The nanobody covered an exposed strand on a winged helix-turn-helix domain-containing protein from Pseudomonadota, along with the loop that follows it and part of a neighbouring helix. All structures and binding effects described here were predicted by computer, and none was measured in a laboratory.

Target sequence: MHHPKSTHSEAQRQRILEALRHRPQTSYDLRRLGCYQAPARVKELRDRLGYVITTDRITLVDRDGYTHPRAALYTLVSEPDGQRPQ

Starting nanobody: QVQLVESVGGLVQPGDSLRLSCAASGPGLGSYALAWFRQVPGKEREFVSHIRSDGIARYADSVEGRFTISRDSAKRTVYLQMNTLAPEDTAAYYCAALPVVGDFVIMDRGANSWGQGTLVTVSS

Computed backbone of the complex, before any changes:
């Protein structure tokens, strides 16, 4: 059932979870999904909703050749209530 | 489970050229950047070059202008043309498959797969 009036943050958290279930995501990946405040959304998932999500700082190179040192990479490790990570 | 096999390296003189190749196989190959790294004994592996599936290439400062990476998608092969070789280029050279996440190549989480390595020695 659709929730056409769900909060902006709630919609972002669901997009983040769906993406993380498929593979790890950078903050740039999440921005492309419309999640401009990914650190806050990930914090909510961890602190309020019980997901285990690691954050690693990694070096990324974009298509234009620019280096992005210490970019965030988020990895879903486990989900509450029987959901399996990845 | 990409598999990577490097060509035989060699012993060359300073100023010489050498071309390495790496045959890549396995599922999902198009979602990796193919790369060359090198390692001198007692030192960490260092990045040499990578090339994305769309052909965009990048080089370490120490080799830019002397080395050229290219790929042949039909043959699933990546090449490293090494010109103007110097003794400091002596190393074991490794082919690698680097993860690509979105538009980004991940440089420092380690490669998803590595070749066995091939020795290049530059001596007078």
């Amino acid at each position: 059932m659709h929730h056409p009036k769900s909060t902006h943050s709630e919609a972002q958290r669901q997009r983040i979870l769906e993406a993380l279930r498929h593979r790890p995501q950078t903050s740039y990946d999440l921005r492309r999904l419309g999640c401009y405040q990914a650190p806050a959304r990930v914090k909510e998932l961890r602190d309020r909703l019980g997901y285990v999500i690691t954050t690693d700082r990694i070096t990324l190179v974009d298509r234009d050749g620019y280096t992005h040192p210490r970019a965030a990479l988020y990895t879903l490790v486990s989900e509450p209530d029987g959901q399996r990570p990845q | 489970q990409v598999q990577l096999v490097e060509s035989v390296g060699g012993l060359v003189q300073p100023g010489d050229s050498l071309r390495l190749s790496c045959a890549a196989s396995g599922p999902g190959l198009g979602s990796y950047a193919l790369a060359w790294f090198r390692q001198v004994p007692g030192k960490e592996r260092e990045f040499v070059s990578h090339i994305r599936s769309d052909g965009i290439a990048r080089y370490a400062d120490s080799v830019e202008g002397r080395f050229t990476i290219s790929r042949d998608s039909a043959k699933r092969t990546v090449y490293l043309q090494m010109n103007t070789l110097a003794p400091e280029d002596t190393a074991a050279y490794y082919c690698a498959a680097l993860p690509v996440v979105g538009d980004f190549v991940i440089m420092d989480r380690g490669a998803n797969s590595w070749g066995q390595g091939t020795l290049v020695t530059v001596s007078s």

Residues are numbered sequentially along each chain, not by an antibody scheme. In the starting model, CDR3 ran along the target strand, with backbone hydrogen bonds from binder Val105 to target Val61 and from binder Met107 to target Thr59. CDR2 gathered around target Val61 and Arg63. Every mutation below was made in the binder, and each variant was built on and compared with the current lead.

The first variant was Arg52Tyr + Ile106Met + Asp108Lys. In CDR2, Arg52 had rested against the like-charged target Arg63. In CDR3, Ile106 had touched target Ile58, while Asp108 had touched Ile58 and hydrogen-bonded to Thr59. Predicted binding was essentially unchanged, so the starting design remained the current lead. Tyr52 removed the charge repulsion, Met106 also reached target Leu60, and Lys108 formed a salt bridge with target Asp56. However, the bonds from position 108 to Thr59 disappeared, as did binder Arg109's own bridge to Asp56, so gains and losses may have cancelled.

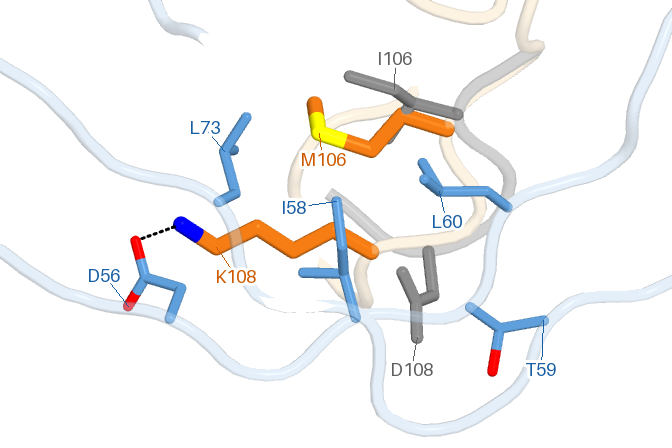
Ile106Met and Asp108Lys beside target Asp56, Ile58, Thr59 and Leu60, with old side chains gray, new ones orange and target residues blue. The close-ups each come from a single predicted structure, whose polar contacts are dashed; some don't hold up in repeat predictions, and the text doesn't count them.

Ala111Phe changed a CDR3 residue that had made no steady contact with the target. It was predicted to improve binding and became the current lead. Phe111 lay against target Ile58 and Leu73, which a methyl group had been too short to reach. Covering these hydrophobic side chains apparently outweighed the loss of binder Arg109's contacts and an Asp108 hydrogen bond.

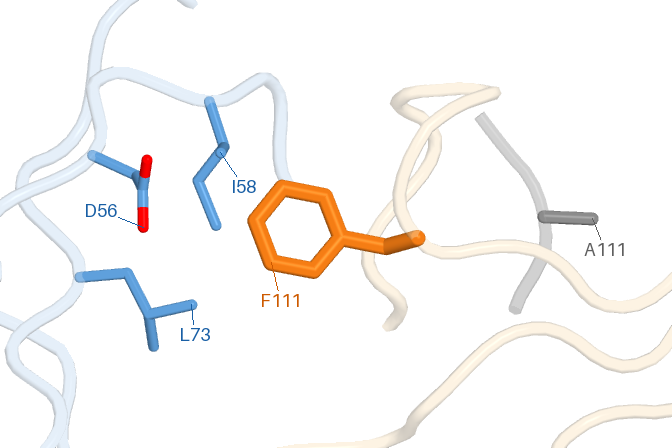
Ala111Phe near target Asp56, Ile58 and Leu73, with the old binder laid onto the new pose.

Asp108Pro + Phe111Tyr altered the aspartate bonded to the backbone of target Thr59 and the ring on target Ile58 and Leu73. This pair came out behind in the prediction. Neither new residue held a steady contact. Proline cannot reproduce aspartate's hydrogen bonding, and tyrosine's hydroxyl may suit a hydrophobic patch poorly, so either could have been responsible.

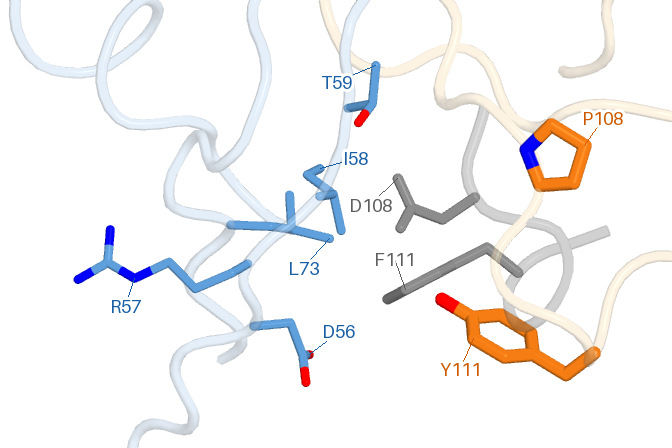
Asp108Pro and Phe111Tyr with target Asp56, Ile58, Thr59 and Leu73.

In Gly102Asp + Asp103Trp, the CDR3 glycine had only grazed target Arg23 and Asp29, while its neighbour had formed a salt bridge with target Arg32 and leaned on Arg63. Predicted binding was much weaker, and no reliable binding position emerged. Plausibly, the pair removed a useful negative charge and put another near the acidic target Asp29.

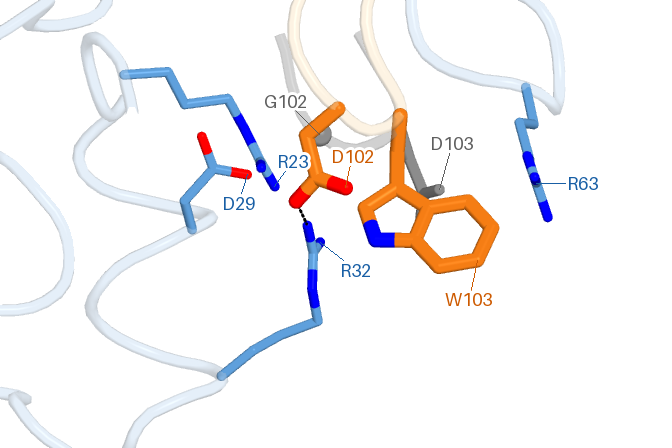
Gly102Asp and Asp103Trp among target Arg23, Asp29, Arg32 and Arg63.

Gly102Tyr + Asp108Leu replaced the same lightly touching glycine and the aspartate bonded to target Thr59. The variant fell far behind in the prediction, again without a trustworthy model of the complex. A large ring may not fit where glycine sat, and leucine's side chain cannot hydrogen-bond, but both explanations are tentative.

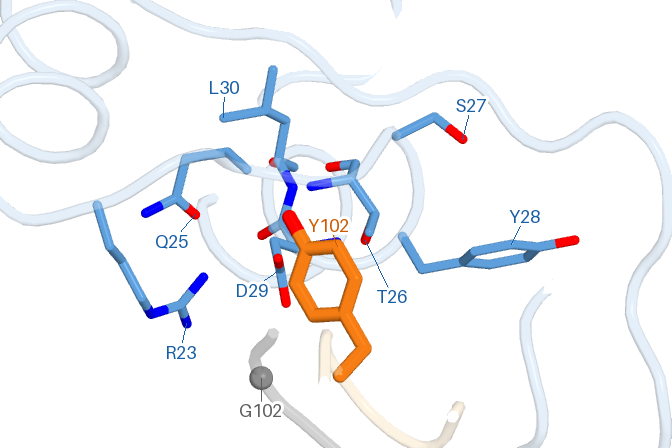
Gly102Tyr near target Arg23, Thr26 and Asp29, with the variant laid onto the earlier design's pose.

Next came Arg58His + Phe104Thr. Binder Arg58, in CDR2, had touched target Val61, and Phe104, in CDR3, had sat among target Tyr28, Leu60, Asp62 and His68. Predicted binding was stronger, and both mutations were carried forward. His58 hydrogen-bonded to the backbone of target Arg63 and touched Asp64 and Gly65. Thr104 kept the ring's partners except His68, and binder Asp103 gained a backbone hydrogen bond to Arg63. The smaller side chains may have let the binder settle more closely against this loop.

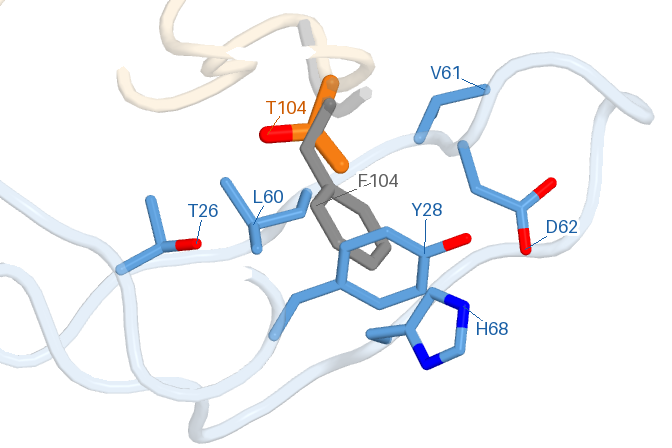
Phe104Thr surrounded by target Tyr28, Leu60, Asp62 and His68.

Ser31Arg + Ile56Leu combined a CDR1 position that had no steady target contact with a CDR2 residue resting on target Arg63. It came out ahead in the prediction and became the current lead. Arg31 still made no steady contact, and Leu56 still rested on Arg63. Binder Thr104 picked up target Val61, while Asp103 lost its backbone bond and a salt bridge to Arg63. These shifts offered no clear explanation for the gain.

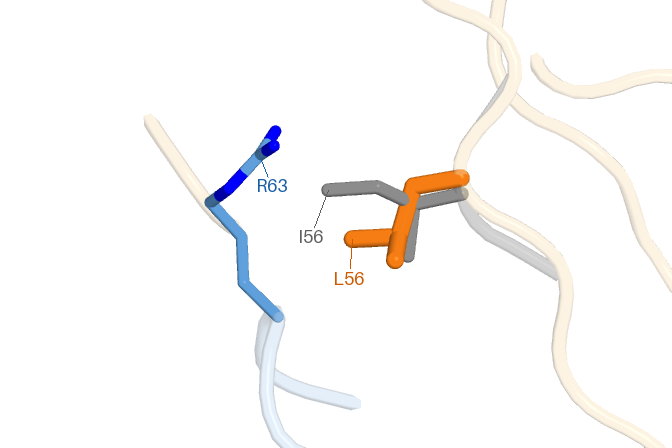
Ile56Leu next to target Arg63.

Arg52Trp + Arg109Leu + Asn112Ala followed. Arg52 had been hydrogen-bonding to the backbone of target Val61 and Asp62 while still close to the positive Arg63, and the two CDR3 residues had no steady contacts. The trio was predicted to improve binding, and all three were kept. Trp52 lay against target Asp62 and Arg63, and binder His58 shifted its packing from Asp64 to Arg63. Leu109 and Ala112 stayed clear of the target. An aromatic ring is a natural partner for arginine and avoids charge repulsion, though its contribution was not tested alone.

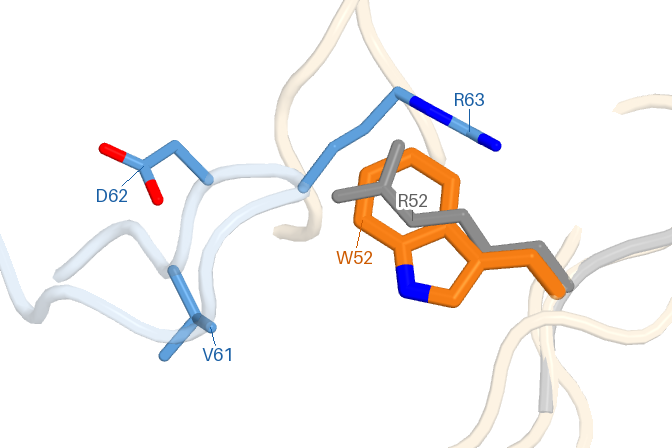
Arg52Trp with target Val61, Asp62 and Arg63.

Asp103Tyr, on its own, replaced the residue that bridged to target Arg32 and touched Arg63. Predicted binding was weaker. Tyr103 lay against Arg32 but had neither the salt bridge nor the Arg63 contact, suggesting that this spot between two arginines favored a negative charge over bulk.

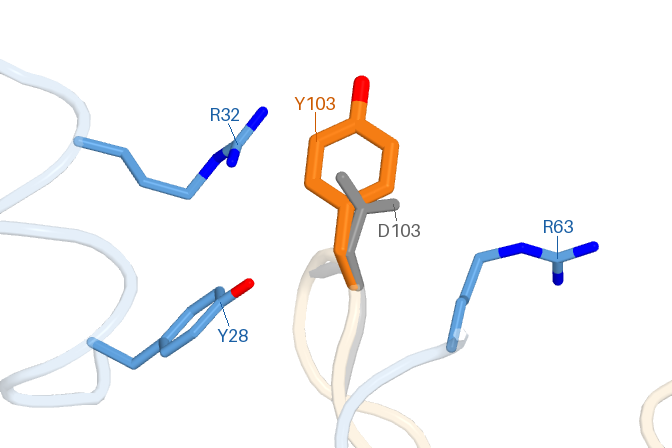
Asp103Tyr near target Tyr28, Arg32 and Arg63.

Thr104Phe + Phe111Ser changed the threonine touching target Tyr28, Leu60, Val61 and Asp62, and the ring now covering target Asp56, Ile58 and Leu73. The combination was predicted to impair binding severely. Phe104 regained target His68 but lost Val61, and Ser111 made no steady contact. Crowding at one site and an uncovered hydrophobic patch at the other could both have contributed.

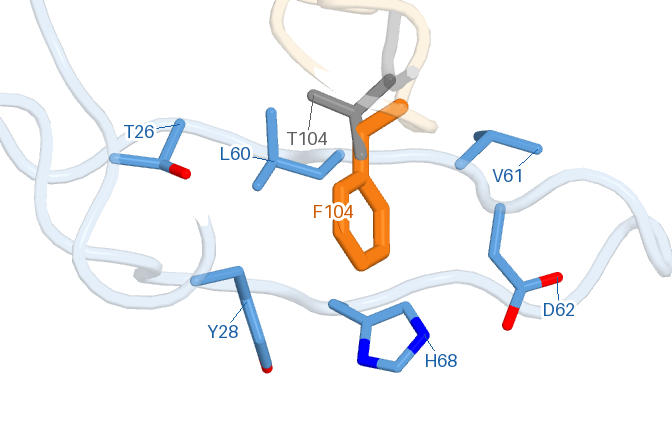
Thr104Phe among target Tyr28, Leu60, Val61, Asp62 and His68.

Thr104Phe was then tried alone, replacing the same threonine in its site by target Tyr28 and Leu60. It came out far behind in the prediction, so this mutation was enough for a large loss without Phe111Ser. The ring again traded Val61 for His68, and binder Val101, Asp108 and Phe111 lost contact with target Thr26, Thr59 and Asp56, respectively. The bulky side chain probably displaced CDR3 along its length, which also suggests that Phe104Thr contributed to the earlier gain.

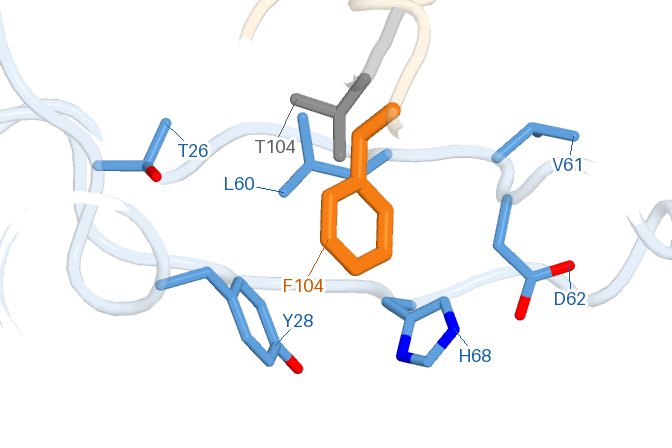
Thr104Phe alone, with target Thr26, Tyr28, Leu60, Val61 and His68.

His58Asn + Gly102Asn replaced the histidine bonded to the backbone of target Arg63 and the glycine skimming target Arg23 and Asp29. Predicted binding was far weaker. Asn102 did hydrogen-bond to Asp29, but Asn58 merely brushed the target, and binder Thr104 lost Tyr28 and Val61. The new bond seemingly could not make up for a looser fit elsewhere.

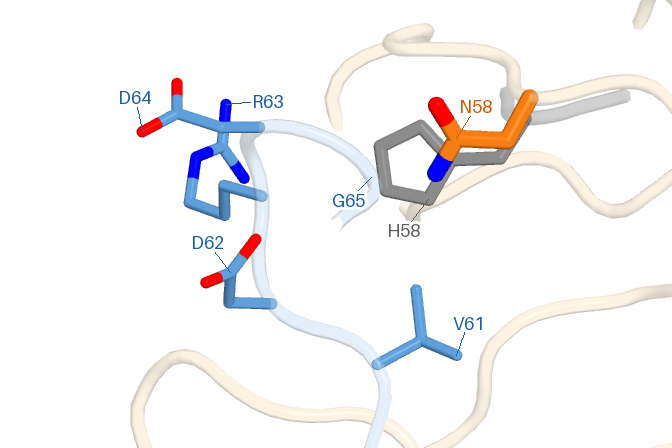
His58Asn beside target Val61, Asp62, Arg63 and Gly65.

Ile106Arg changed a side chain lying on target Ile58 and Leu60. A large drop in predicted binding followed. Arg106 touched Ile58 and Leu73 but left Leu60, and binder His50, His58 and Val101 all lost packing contacts. A charged group was probably costly on this hydrophobic face, where uncharged methionine had been tolerated in an earlier combination.

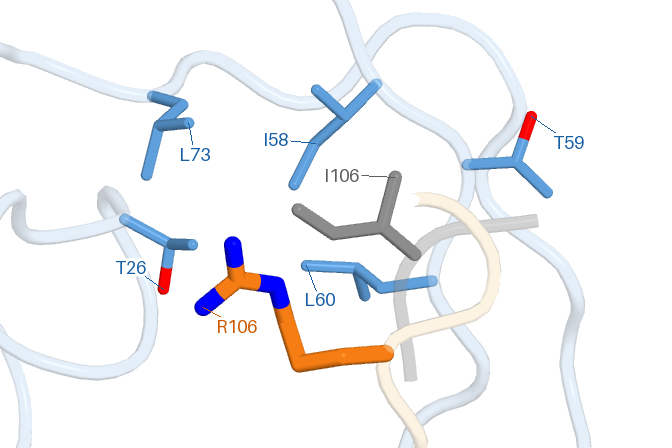
Ile106Arg over target Ile58, Leu60 and Leu73.

Asp54Ile + Asp103Asn + Phe111Tyr altered the CDR2 salt bridge to target Arg63, the CDR3 salt bridge to target Arg32, and the ring on target Asp56, Ile58 and Leu73. The set was predicted to impair binding greatly. Ile54 hardly reached Arg63, Asn103 touched only Arg63, and Tyr111 hydrogen-bonded to Asp56 but left Leu73. Losing both bridges was a likely cause, although the tyrosine may have added to it.

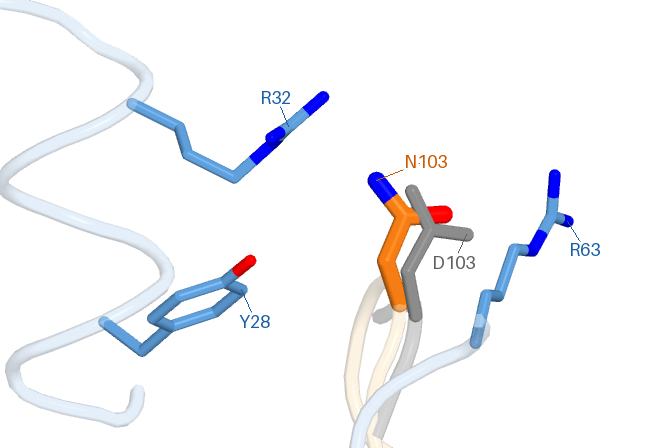
Asp103Asn with target Tyr28, Arg32 and Arg63.

Asp103Thr + Ile106Val + Met107Val changed the partner of target Arg32 and two residues along the strand, with Ile106 on target Ile58 and Leu60 and Met107 on Thr59 and Val61. This variant came out far behind in the prediction. Both valines kept their predecessors' partners, whereas Thr103 made only glancing contacts. The missing salt bridge was the clearest suspect, though binder Trp52 and Phe111 also lost some packing.

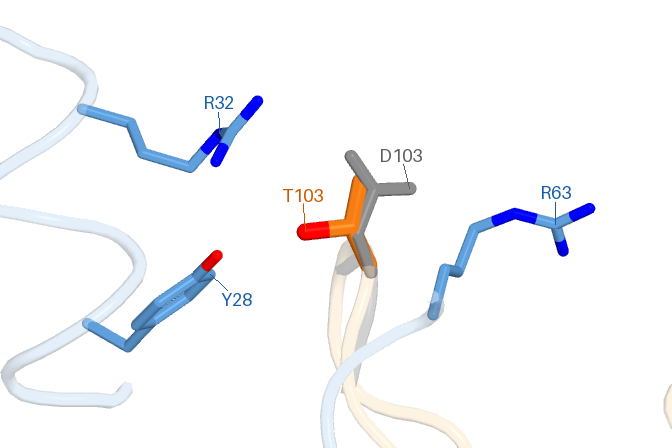
Asp103Thr near target Tyr28, Arg32 and Arg63.

In Trp52Ile + Asp54Asn + Asp108Ile, the first two positions had held target Arg63 through packing and a salt bridge, and the third had bonded to the backbone of target Thr59. Predicted binding was much weaker, with no dependable placement of the binder. Giving up interactions at both ends of the interface may have been too much, but individual effects could not be separated.

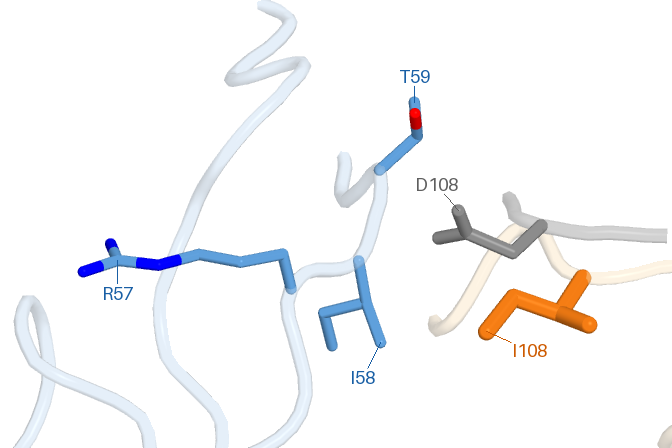
Asp108Ile beside target Arg57, Ile58 and Thr59.

Asp103Glu + Asp108Phe replaced the aspartates paired with target Arg32 and Thr59. The pair was predicted to impair binding heavily. Glu103 kept its charge but bridged to target Arg63 instead of Arg32, adding a backbone hydrogen bond there. Phe108 touched only target Ile58, while binder Phe111 lost Ile58 and Asp56. The two rings may have competed for space, and the longer acid may have been a poorer fit.

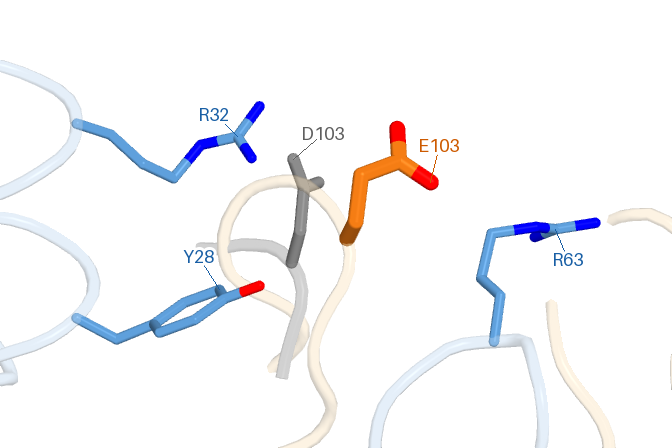
Asp103Glu with target Tyr28, Arg32 and Arg63.

The best design overall therefore carried Ser31Arg + Arg52Trp + Ile56Leu + Arg58His + Phe104Thr + Arg109Leu + Ala111Phe + Asn112Ala. Its predicted binding was far stronger than that of the starting nanobody, and its interface was modelled with confidence.

Final sequence: QVQLVESVGGLVQPGDSLRLSCAASGPGLGRYALAWFRQVPGKEREFVSHIWSDGLAHYADSVEGRFTISRDSAKRTVYLQMNTLAPEDTAAYYCAALPVVGDTVIMDLGFASWGQGTLVTVSS

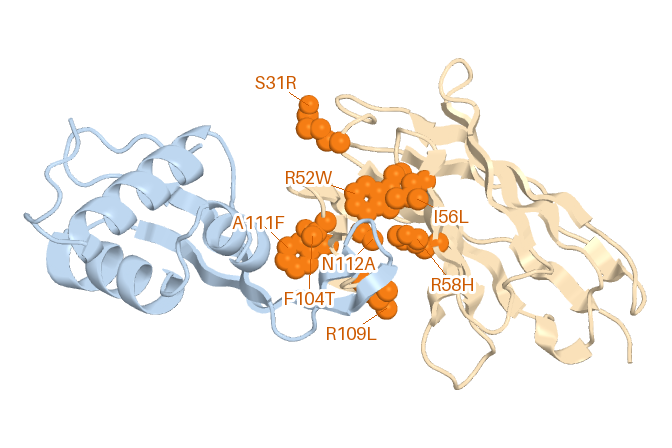
The whole final complex, with the target pale blue, the binder pale orange and side chains that differ from the start shown as orange spheres.

Along the target strand, the predictions favored a CDR3 whose residues 105 and 107 paired with the backbone of Val61 and Thr59, with hydrophobic cover for target Ile58, Leu60 and Leu73 from binder Ile106 and Phe111. Binder position 104 did best with a compact threonine, and position 103 with an aspartate reaching target Arg32. Around target Arg63, the favored CDR2 offered an aromatic ring at 52, an acid at 54, an aliphatic side chain at 56 and a hydrogen-bonding histidine at 58.

The predictions argued most directly against phenylalanine at binder 104, arginine at 106 and tyrosine at 103. The evidence elsewhere came only from combined mutations, but it favored keeping Gly102 small and avoiding polar replacements for Phe111 or nonpolar ones for Asp108.